Mutations at the interface between a nanobody and SecB

An arginine projected from a helix of the protein-export protein SecB into the modelled binding site, where it paired with a nanobody glutamate and also lay close to a nanobody arginine. All structures described here, and all gains and losses in binding, were computational estimates rather than measurements.

Target sequence: MNENNTENNQQLAPVVINAQYVRDISFEAPHVPQIFTELKSSPEIAVNVDVQAAKMQDNVFEVTLKIKTEAKVETKTAFLCEVEYGCIAGVNVPAEHVEPILLIEIPRLLFPFARNIIADLTRESGFPPLMINPIDFVGLYHQRLAEMQKQKEAENKTVN

Starting nanobody sequence: QVQLQESGGGLVQAGGSLRLSCTTSGFTYSFGIDSWFRQAPGEEREFVGEINWYGTITRYADSVKGRFTISRDNAKNTFYLQMNSLKTEDTAVYYCARSDYYSLIPDESLYDPWGQGTQVTVSS

Predicted structure:
Amino acid sequence: MNENNTENNQQLAPVVINAQYVRDISFEAPHVPQIFTELKSSPEIAVNVDVQAAKMQDNVFEVTLKIKTEAKVETKTAFLCEVEYGCIAGVNVPAEHVEPILLIEIPRLLFPFARNIIADLTRESGFPPLMINPIDFVGLYHQRLAEMQKQKEAENKTVN
Amino acid sequence: QVQLQESGGGLVQAGGSLRLSCTTSGFTYSFGIDSWFRQAPGEEREFVGEINWYGTITRYADSVKGRFTISRDNAKNTFYLQMNSLKTEDTAVYYCARSDYYSLIPDESLYDPWGQGTQVTVSS
Repeated sequence: MNENNTENNQQLAPVVINAQYVRDISFEAPHVPQIFTELKSSPEIAVNVDVQAAKMQDNVFEVTLKIKTEAKVETKTAFLCEVEYGCIAGVNVPAEHVEPILLIEIPRLLFPFARNIIADLTRESGFPPLMINPIDFVGLYHQRLAEMQKQKEAENKTVN
Repeated sequence: QVQLQESGGGLVQAGGSLRLSCTTSGFTYSFGIDSWFRQAPGEEREFVGEINWYGTITRYADSVKGRFTISRDNAKNTFYLQMNSLKTEDTAVYYCARSDYYSLIPDESLYDPWGQGTQVTVSS
């Protein structure tokens, strides 16, 4: 049947980003202004990443990149910043490639935008801009079952 | 409203095999993750395995890898857990669950609905 062929004379692009947007932004700096006098050393940065994808209609999905950053000086939180950045994507690939496209390739395309929002938000909040390093989405994708079994973070040392 | 129903549980001797089924009723997207979980008495519920809607990718917990296989029949709105080489440690209530989302960091809160559970008892 020709239902799986979306066009007889035209090849559809495998991935098309139809819209991009912010779903949610939050920022907390619980110890300002005093924390600014304590920034003699670089804060420790923890970055947590998740990606969620849902089908909107045939070959159309929403992909949301979720990034949570926490900066600590000693044991005090300097700031906590969360960004949820989404898109509506057309995905025209064979079935076996849909999941990797949604959880690896599209988040990789969204990442620079989310990173820039984090940098701008931290800068406008009185801190040096936070430029998070690129995320290894391939690695995260292959480790997803291990994360479920280990309960969130890598605190379970008996398995790692 | 989507509902899941497990079937196929029962008593089986160690080394034996058993196949569980989970049938979905109601509206679902042609997308998502279908999973099996289990809970032994006095223990937390644990992940067993998953299959995407397309049937192209499956994943298993280390404790069952190589012994359990998940498959699906979308025409029947059913997915299966084939359990081979059963051990007494596999005794638990088995639940099926569904998520309309793919997620990099899967969490039990992303699953809705859940089945009612079916008992599997493995005797020595």

Residues were numbered sequentially along each chain, not by an antibody scheme. The arginine, SecB Arg144, lay in a site formed by its own helix, a helical stretch around Glu99 and a strand from Val49 to Met56. The binder's CDR2 loop faced the helices, while CDR1 and CDR3 met the strand. Each variant was built on and compared with the template, the best design so far, which changed only where stated.

The first mutation, Ile105Val, shortened a CDR3 residue that packed against SecB Asp50 and Glu147 and made a backbone hydrogen bond to Asp50. The variant was predicted to be a weaker binder than the template. Valine kept the Asp50 interactions but no longer reached Glu147, and binder Thr56 lost contact with SecB Ala95. Reduced packing may have accounted for the decline.

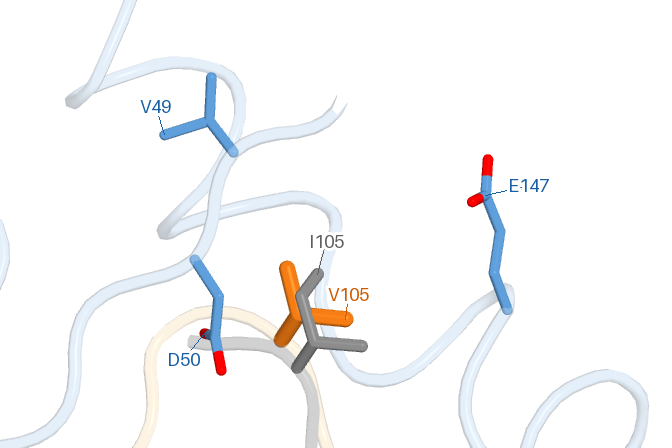
Ile105Val is shown near SecB Val49, Asp50 and Glu147, with the old side chain in gray, the new one in orange and target residues in blue. Dashes in these pictures mark polar contacts in a single prediction; some don't hold up in repeat predictions, and the text doesn't count them.

Ile33Lys placed a charge in CDR1, where isoleucine had only grazed SecB Glu99. In the model, this seemed to hurt binding severely. No reliable arrangement of the complex emerged. The isoleucine may have supported the binder's own loops, or the lysine may have been repelled by SecB Arg144.

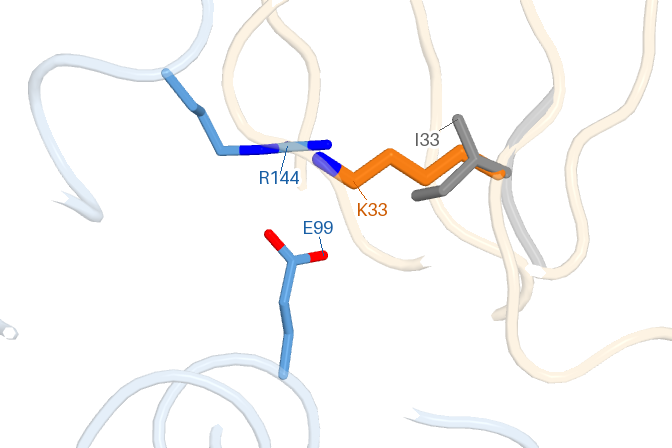
Ile33Lys is overlaid on the template's pose, beside SecB Glu99 and Arg144.

Glu50Asp shortened the CDR2 residue that formed the salt bridge with SecB Arg144. With this mutation, the nanobody was expected to bind far less avidly, and its position on the target became uncertain. Aspartate has the same charge but one methylene fewer, so reach probably mattered for this ion pair.

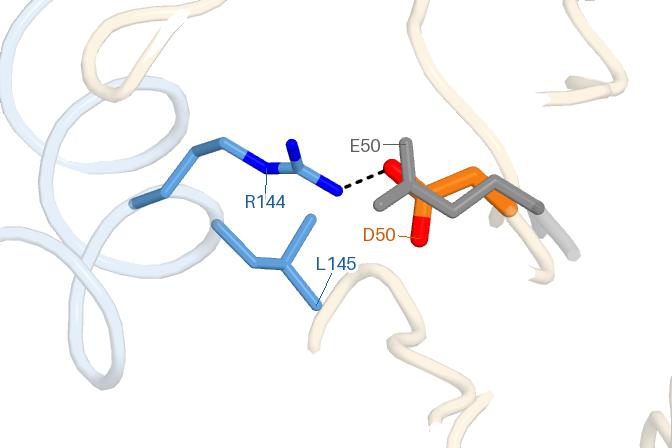
Glu50Asp is shown with SecB Arg144 and Leu145.

Tyr102Phe removed the hydroxyl from a CDR3 residue that lay against SecB Glu99, Leu102 and Leu103 and paired its backbone with that of Ala53. The variant was dropped, with much poorer predicted binding. It yielded no dependable model of the complex, and the template's contacts did not explain so large an effect.

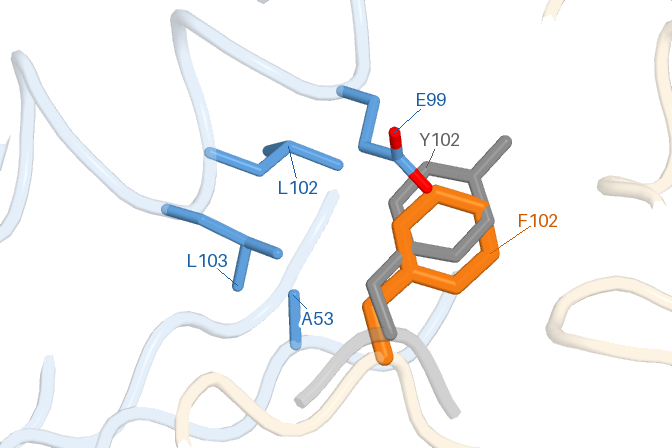
Tyr102Phe is shown among SecB Ala53, Glu99, Leu102 and Leu103.

Leu104Ile/Leu110His changed two CDR3 residues. Leu104 nestled against SecB Val51, Leu140 and Tyr141, with backbone hydrogen bonds to Asp50 and Val51, whereas Leu110 only brushed SecB Gln52. The result was a far weaker predicted binder that could not be placed with confidence. Branching next to the backbone may have fitted poorly at position 104, although the two mutations were not separated.

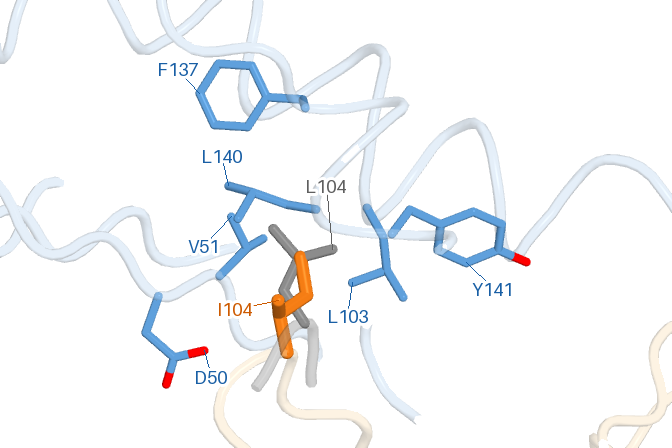
Leu104Ile is shown with SecB Asp50, Val51, Leu140, Tyr141 and their neighbours.

Pro106Tyr replaced a CDR3 proline that rested on SecB Arg144 and Met148. The mutation appeared to help binding in the calculations, and this variant became the template. Tyrosine packed against Met148 alone, and binder Ile105 left SecB Glu147. In the binder's framework, Glu46 met SecB Lys152, while Glu44 approached the like-charged SecB Glu155. The broad ring may have covered the methionine better, or removing proline may have let the loop settle differently.

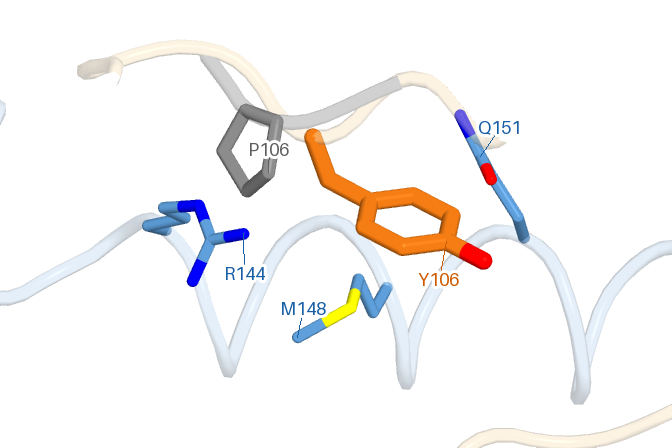
Pro106Tyr is shown beside SecB Arg144, Met148 and Gln151.

Tyr54Ile exchanged a CDR2 ring that lay on SecB Ala95 and Val98 for a smaller, branched side chain. The modelling suggested less avid binding. Isoleucine retained only Ala95. Binder Trp53 and Arg59 gained packing against SecB Val98 and Leu145, respectively, but binder Ser30 lost its backbone hydrogen bond to SecB Lys55, and the framework contact with SecB Lys152 disappeared. Tyrosine probably spanned this small hydrophobic patch better.

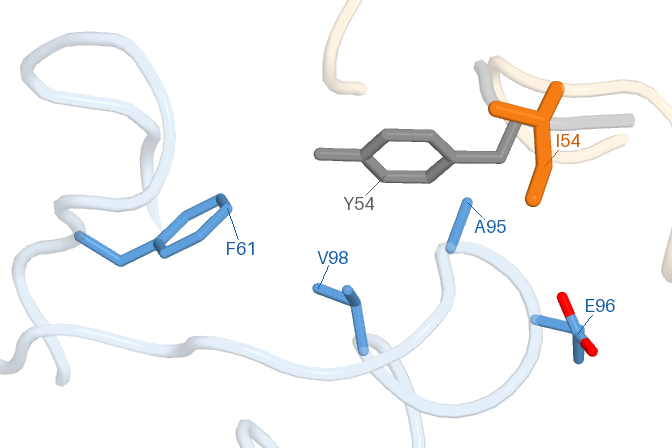
Tyr54Ile is shown with SecB Phe61, Ala95, Glu96 and Val98.

Leu104Asp/Tyr106Asp introduced carboxylates where the binder had touched SecB Val51, Leu140 and Tyr141 through leucine, and Met148 through tyrosine. This variant was discarded because computed binding was far worse. No convincing binding mode was found. Burying charges against largely nonpolar surfaces was probably costly, although either mutation could have dominated.

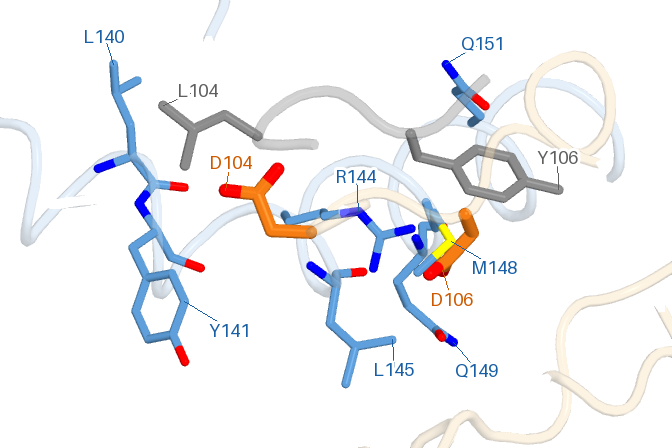
Leu104Asp/Tyr106Asp is overlaid on the template's pose, near SecB Leu140, Tyr141, Arg144 and Met148.

Tyr54Trp enlarged the aromatic residue that covered SecB Ala95 and Val98. The variant was predicted to be a much weaker binder than the template. Tryptophan kept those contacts and added SecB Phe61, but binder Asn52 lost its hydrogen bond to SecB Glu99, and binder Tyr102 parted from SecB Leu102. The larger ring may have gained local packing at the expense of the surrounding fit.

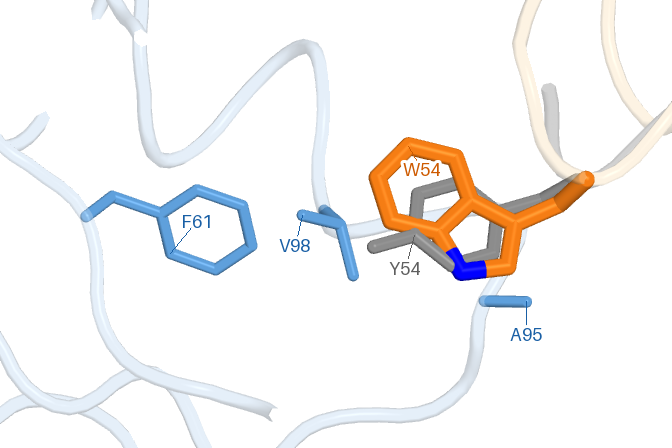
Tyr54Trp is shown against SecB Phe61, Ala95 and Val98.

Arg59Met removed a CDR2 charge that formed a salt bridge with SecB Glu99 and a hydrogen bond with Tyr141, while sitting near the like-charged Arg144. The change seemed very damaging to predicted binding, and the geometry of the complex was left unresolved. Any relief of repulsion was apparently outweighed by the loss of polar interactions that methionine could not supply.

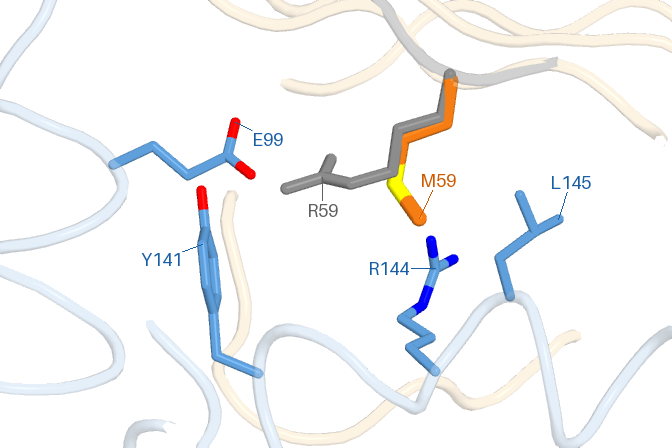
Arg59Met is overlaid on the template's pose, with SecB Glu99, Tyr141, Arg144 and Leu145.

Asn52Asp/Ile105Thr altered both the CDR2 asparagine that hydrogen-bonded to SecB Glu99 and the isoleucine that lay against SecB Asp50. With these mutations, the nanobody was expected to bind much less tightly. Its placement was too uncertain to assign contacts. Aspartate may have repelled Glu99, and threonine may have packed less well, but their contributions could not be distinguished.

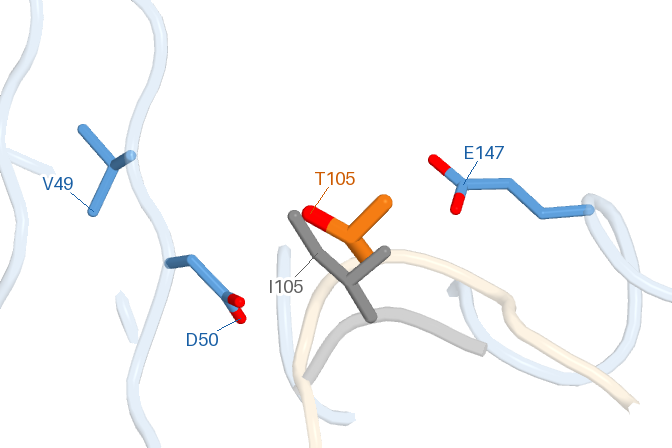
Ile105Thr is shown near SecB Val49, Asp50 and Glu147.

Ile57Leu/Leu104Gly reshaped a CDR2 residue touching SecB Glu99 and Pro100 and deleted the side chain lodged among SecB Val51, Leu140 and Tyr141. The variant was set aside, as predicted binding fell sharply. No well-defined complex was obtained. Glycine would have vacated the hydrophobic site and loosened the loop, though an effect at position 57 was not excluded.

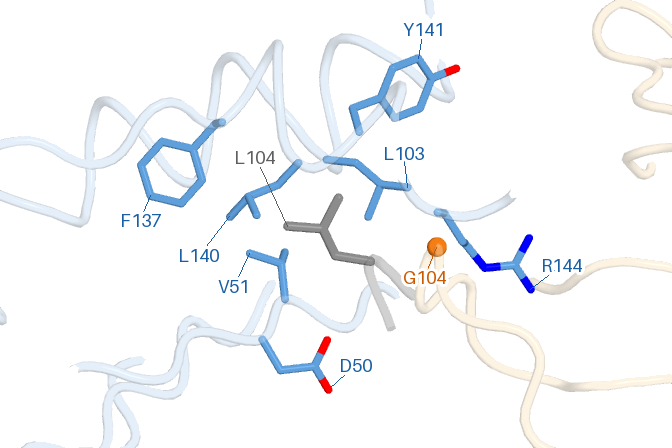
Leu104Gly is overlaid on the template's pose, among SecB residues including Val51, Phe137, Leu140 and Tyr141.

Tyr54Asn/Tyr106His replaced the tyrosine on SecB Ala95 and Val98 and the one on SecB Met148. This gave a far weaker binder in the calculations, with no trustworthy orientation on the target. Smaller, more polar side chains plausibly covered these nonpolar patches poorly, but neither mutation was tested alone.

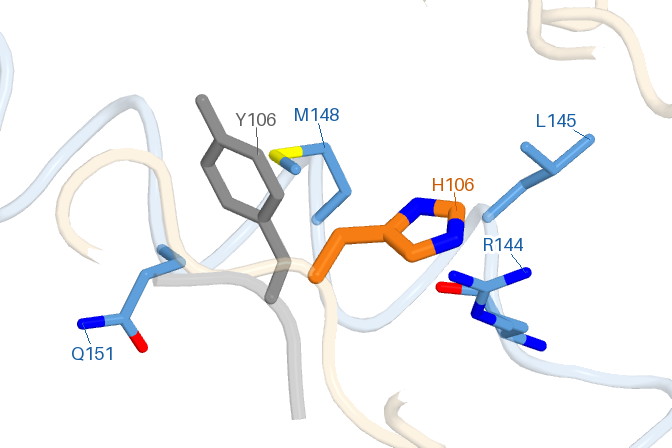
Tyr106His is shown with SecB Arg144, Leu145, Met148 and Gln151.

Ile105Tyr put a ring at the position that engaged SecB Asp50 through packing and a backbone hydrogen bond. It appeared to harm modelled binding greatly. Tyrosine still touched Asp50 but exchanged that hydrogen bond for one to the backbone of SecB Val49, and binder Asp62 gained contact with SecB Gln149. Since valine had also fared worse, isoleucine may have been about the size that suited this strand edge.

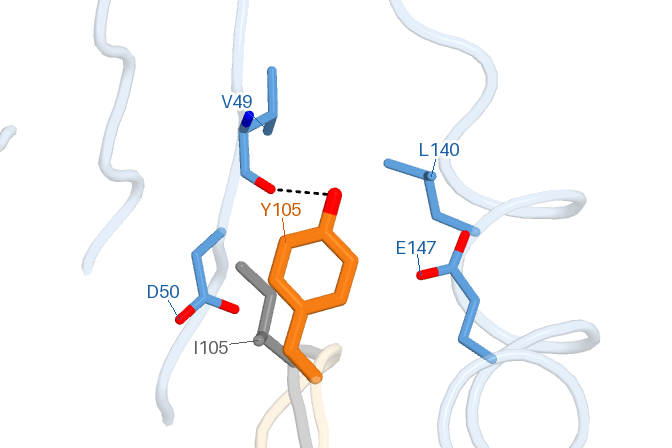
Ile105Tyr is shown with SecB Val49, Asp50, Leu140 and Glu147.

Tyr29Asn changed a CDR1 residue that had no consistent contact with SecB. With this mutation, the nanobody was predicted to bind more avidly, and it became the template, retaining Pro106Tyr. Asn29 made a backbone hydrogen bond to SecB Lys55, while binder Ser30 lost its own. The loop may have adopted a more favorable shape, but this exchange alone did not explain the gain.

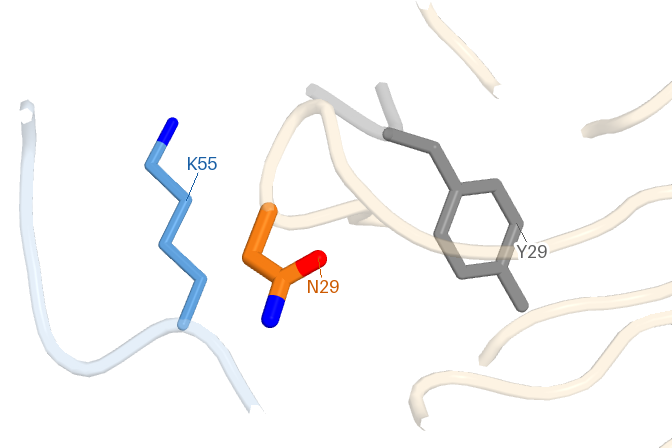
Tyr29Asn is shown beside SecB Lys55, with the earlier binder overlaid on the new pose.

Tyr54Val/Ser103Lys shrank the residue covering SecB Ala95 and Val98 and replaced a CDR3 serine that made a backbone hydrogen bond to SecB Arg144. The variant was dropped for much worse computed binding, and no clear mode of association emerged. Lysine may have been crowded or repelled near Arg144, while valine may have shared the shortcoming of isoleucine at position 54.

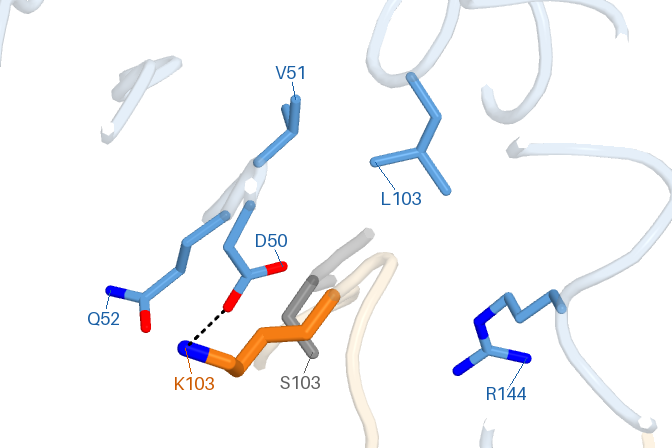
Ser103Lys is shown near SecB Asp50, Val51, Gln52, Leu103 and Arg144.

Arg59His/Tyr106Met replaced the arginine that linked SecB Glu99 and Tyr141, together with the tyrosine on SecB Met148. The predicted binder was weaker than the template. Met106 retained Met148, and His59 hydrogen-bonded to Glu99 and touched SecB Leu145, but the salt bridge and the bond to Tyr141 were gone. Contacts also shifted along the strand, where binder Asn29 lost SecB Lys55 and binder Phe31 traded SecB Ala54 and Phe61 for Met56. The missing salt bridge was a plausible cause, though not an isolated one.

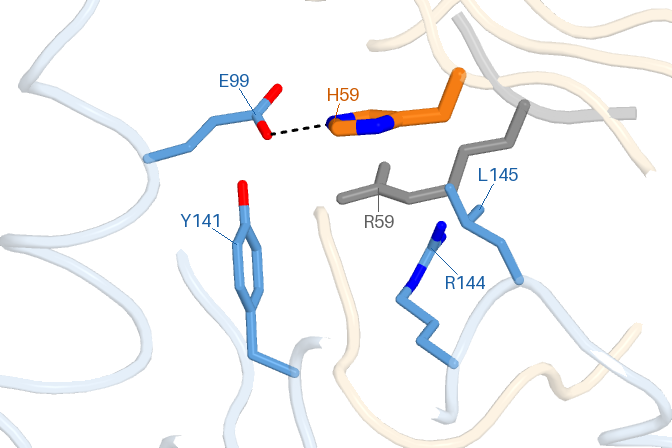
Arg59His is shown with SecB Glu99, Tyr141, Arg144 and Leu145.

Asn29Trp/Tyr102Met changed the asparagine bonded to SecB Lys55 and the tyrosine lying against SecB Glu99, Leu102 and Leu103. The pair seemed to help predicted binding and was carried forward. Trp29 only skimmed SecB Lys55 and Met56, and binder Ser30 regained its backbone hydrogen bond to Lys55. Met102 kept the backbone pairing with SecB Ala53 and the packing against Glu99 and Leu103, but not Leu102. Flexible methionine may have adapted to this surface in a way phenylalanine could not, although neither mutation could be credited alone.

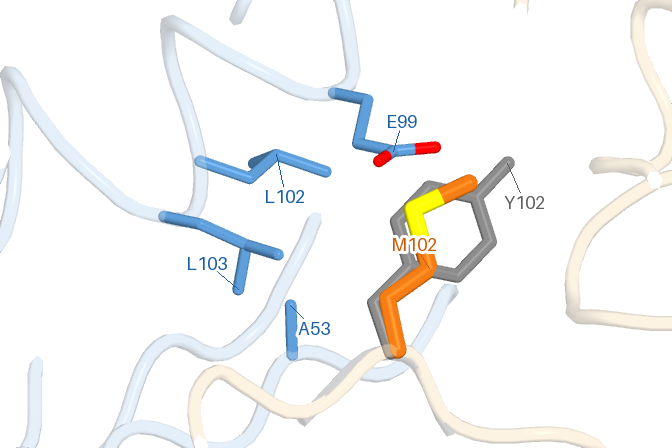
Tyr102Met is shown among SecB Ala53, Glu99, Leu102 and Leu103.

The best design overall carried Tyr29Trp/Tyr102Met/Pro106Tyr relative to the starting nanobody. It was predicted to bind far better than the start, and its interface was modelled with confidence.

Final nanobody sequence: QVQLQESGGGLVQAGGSLRLSCTTSGFTWSFGIDSWFRQAPGEEREFVGEINWYGTITRYADSVKGRFTISRDNAKNTFYLQMNSLKTEDTAVYYCARSDYMSLIYDESLYDPWGQGTQVTVSS

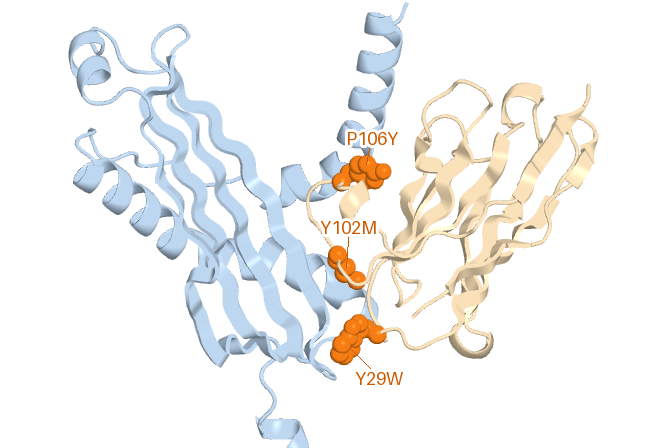
The final complex is shown with SecB in pale blue, the binder in pale orange and the side chains that differ from the start as orange spheres.

Taken together, the predictions favored a binder whose CDR3 backbone paired with the SecB strand at Val51 and Ala53. Along this loop, they favored leucine at 104 against SecB Val51, Leu140 and Tyr141, isoleucine at 105 beside SecB Asp50, and tyrosine at 106 over SecB Met148. Binder position 102 accepted tyrosine or, alongside Trp29, methionine, but not phenylalanine. In CDR2, the preferred arrangement had Glu50 reaching SecB Arg144, Arg59 and Asn52 engaging SecB Glu99, and Tyr54 covering SecB Ala95 and Val98. Binder Phe31 and Phe47 supplied further packing but were never varied, while position 29 accommodated very different side chains.

The predictions disfavored shortening binder Glu50, removing the charge of Arg59, placing lysine at 33, and making residue 54 or 105 either smaller or larger. On the less direct evidence of paired mutations, they also argued against replacing Leu104, putting small polar side chains on the nonpolar patches, and adding like charges beside SecB Glu99 or Arg144.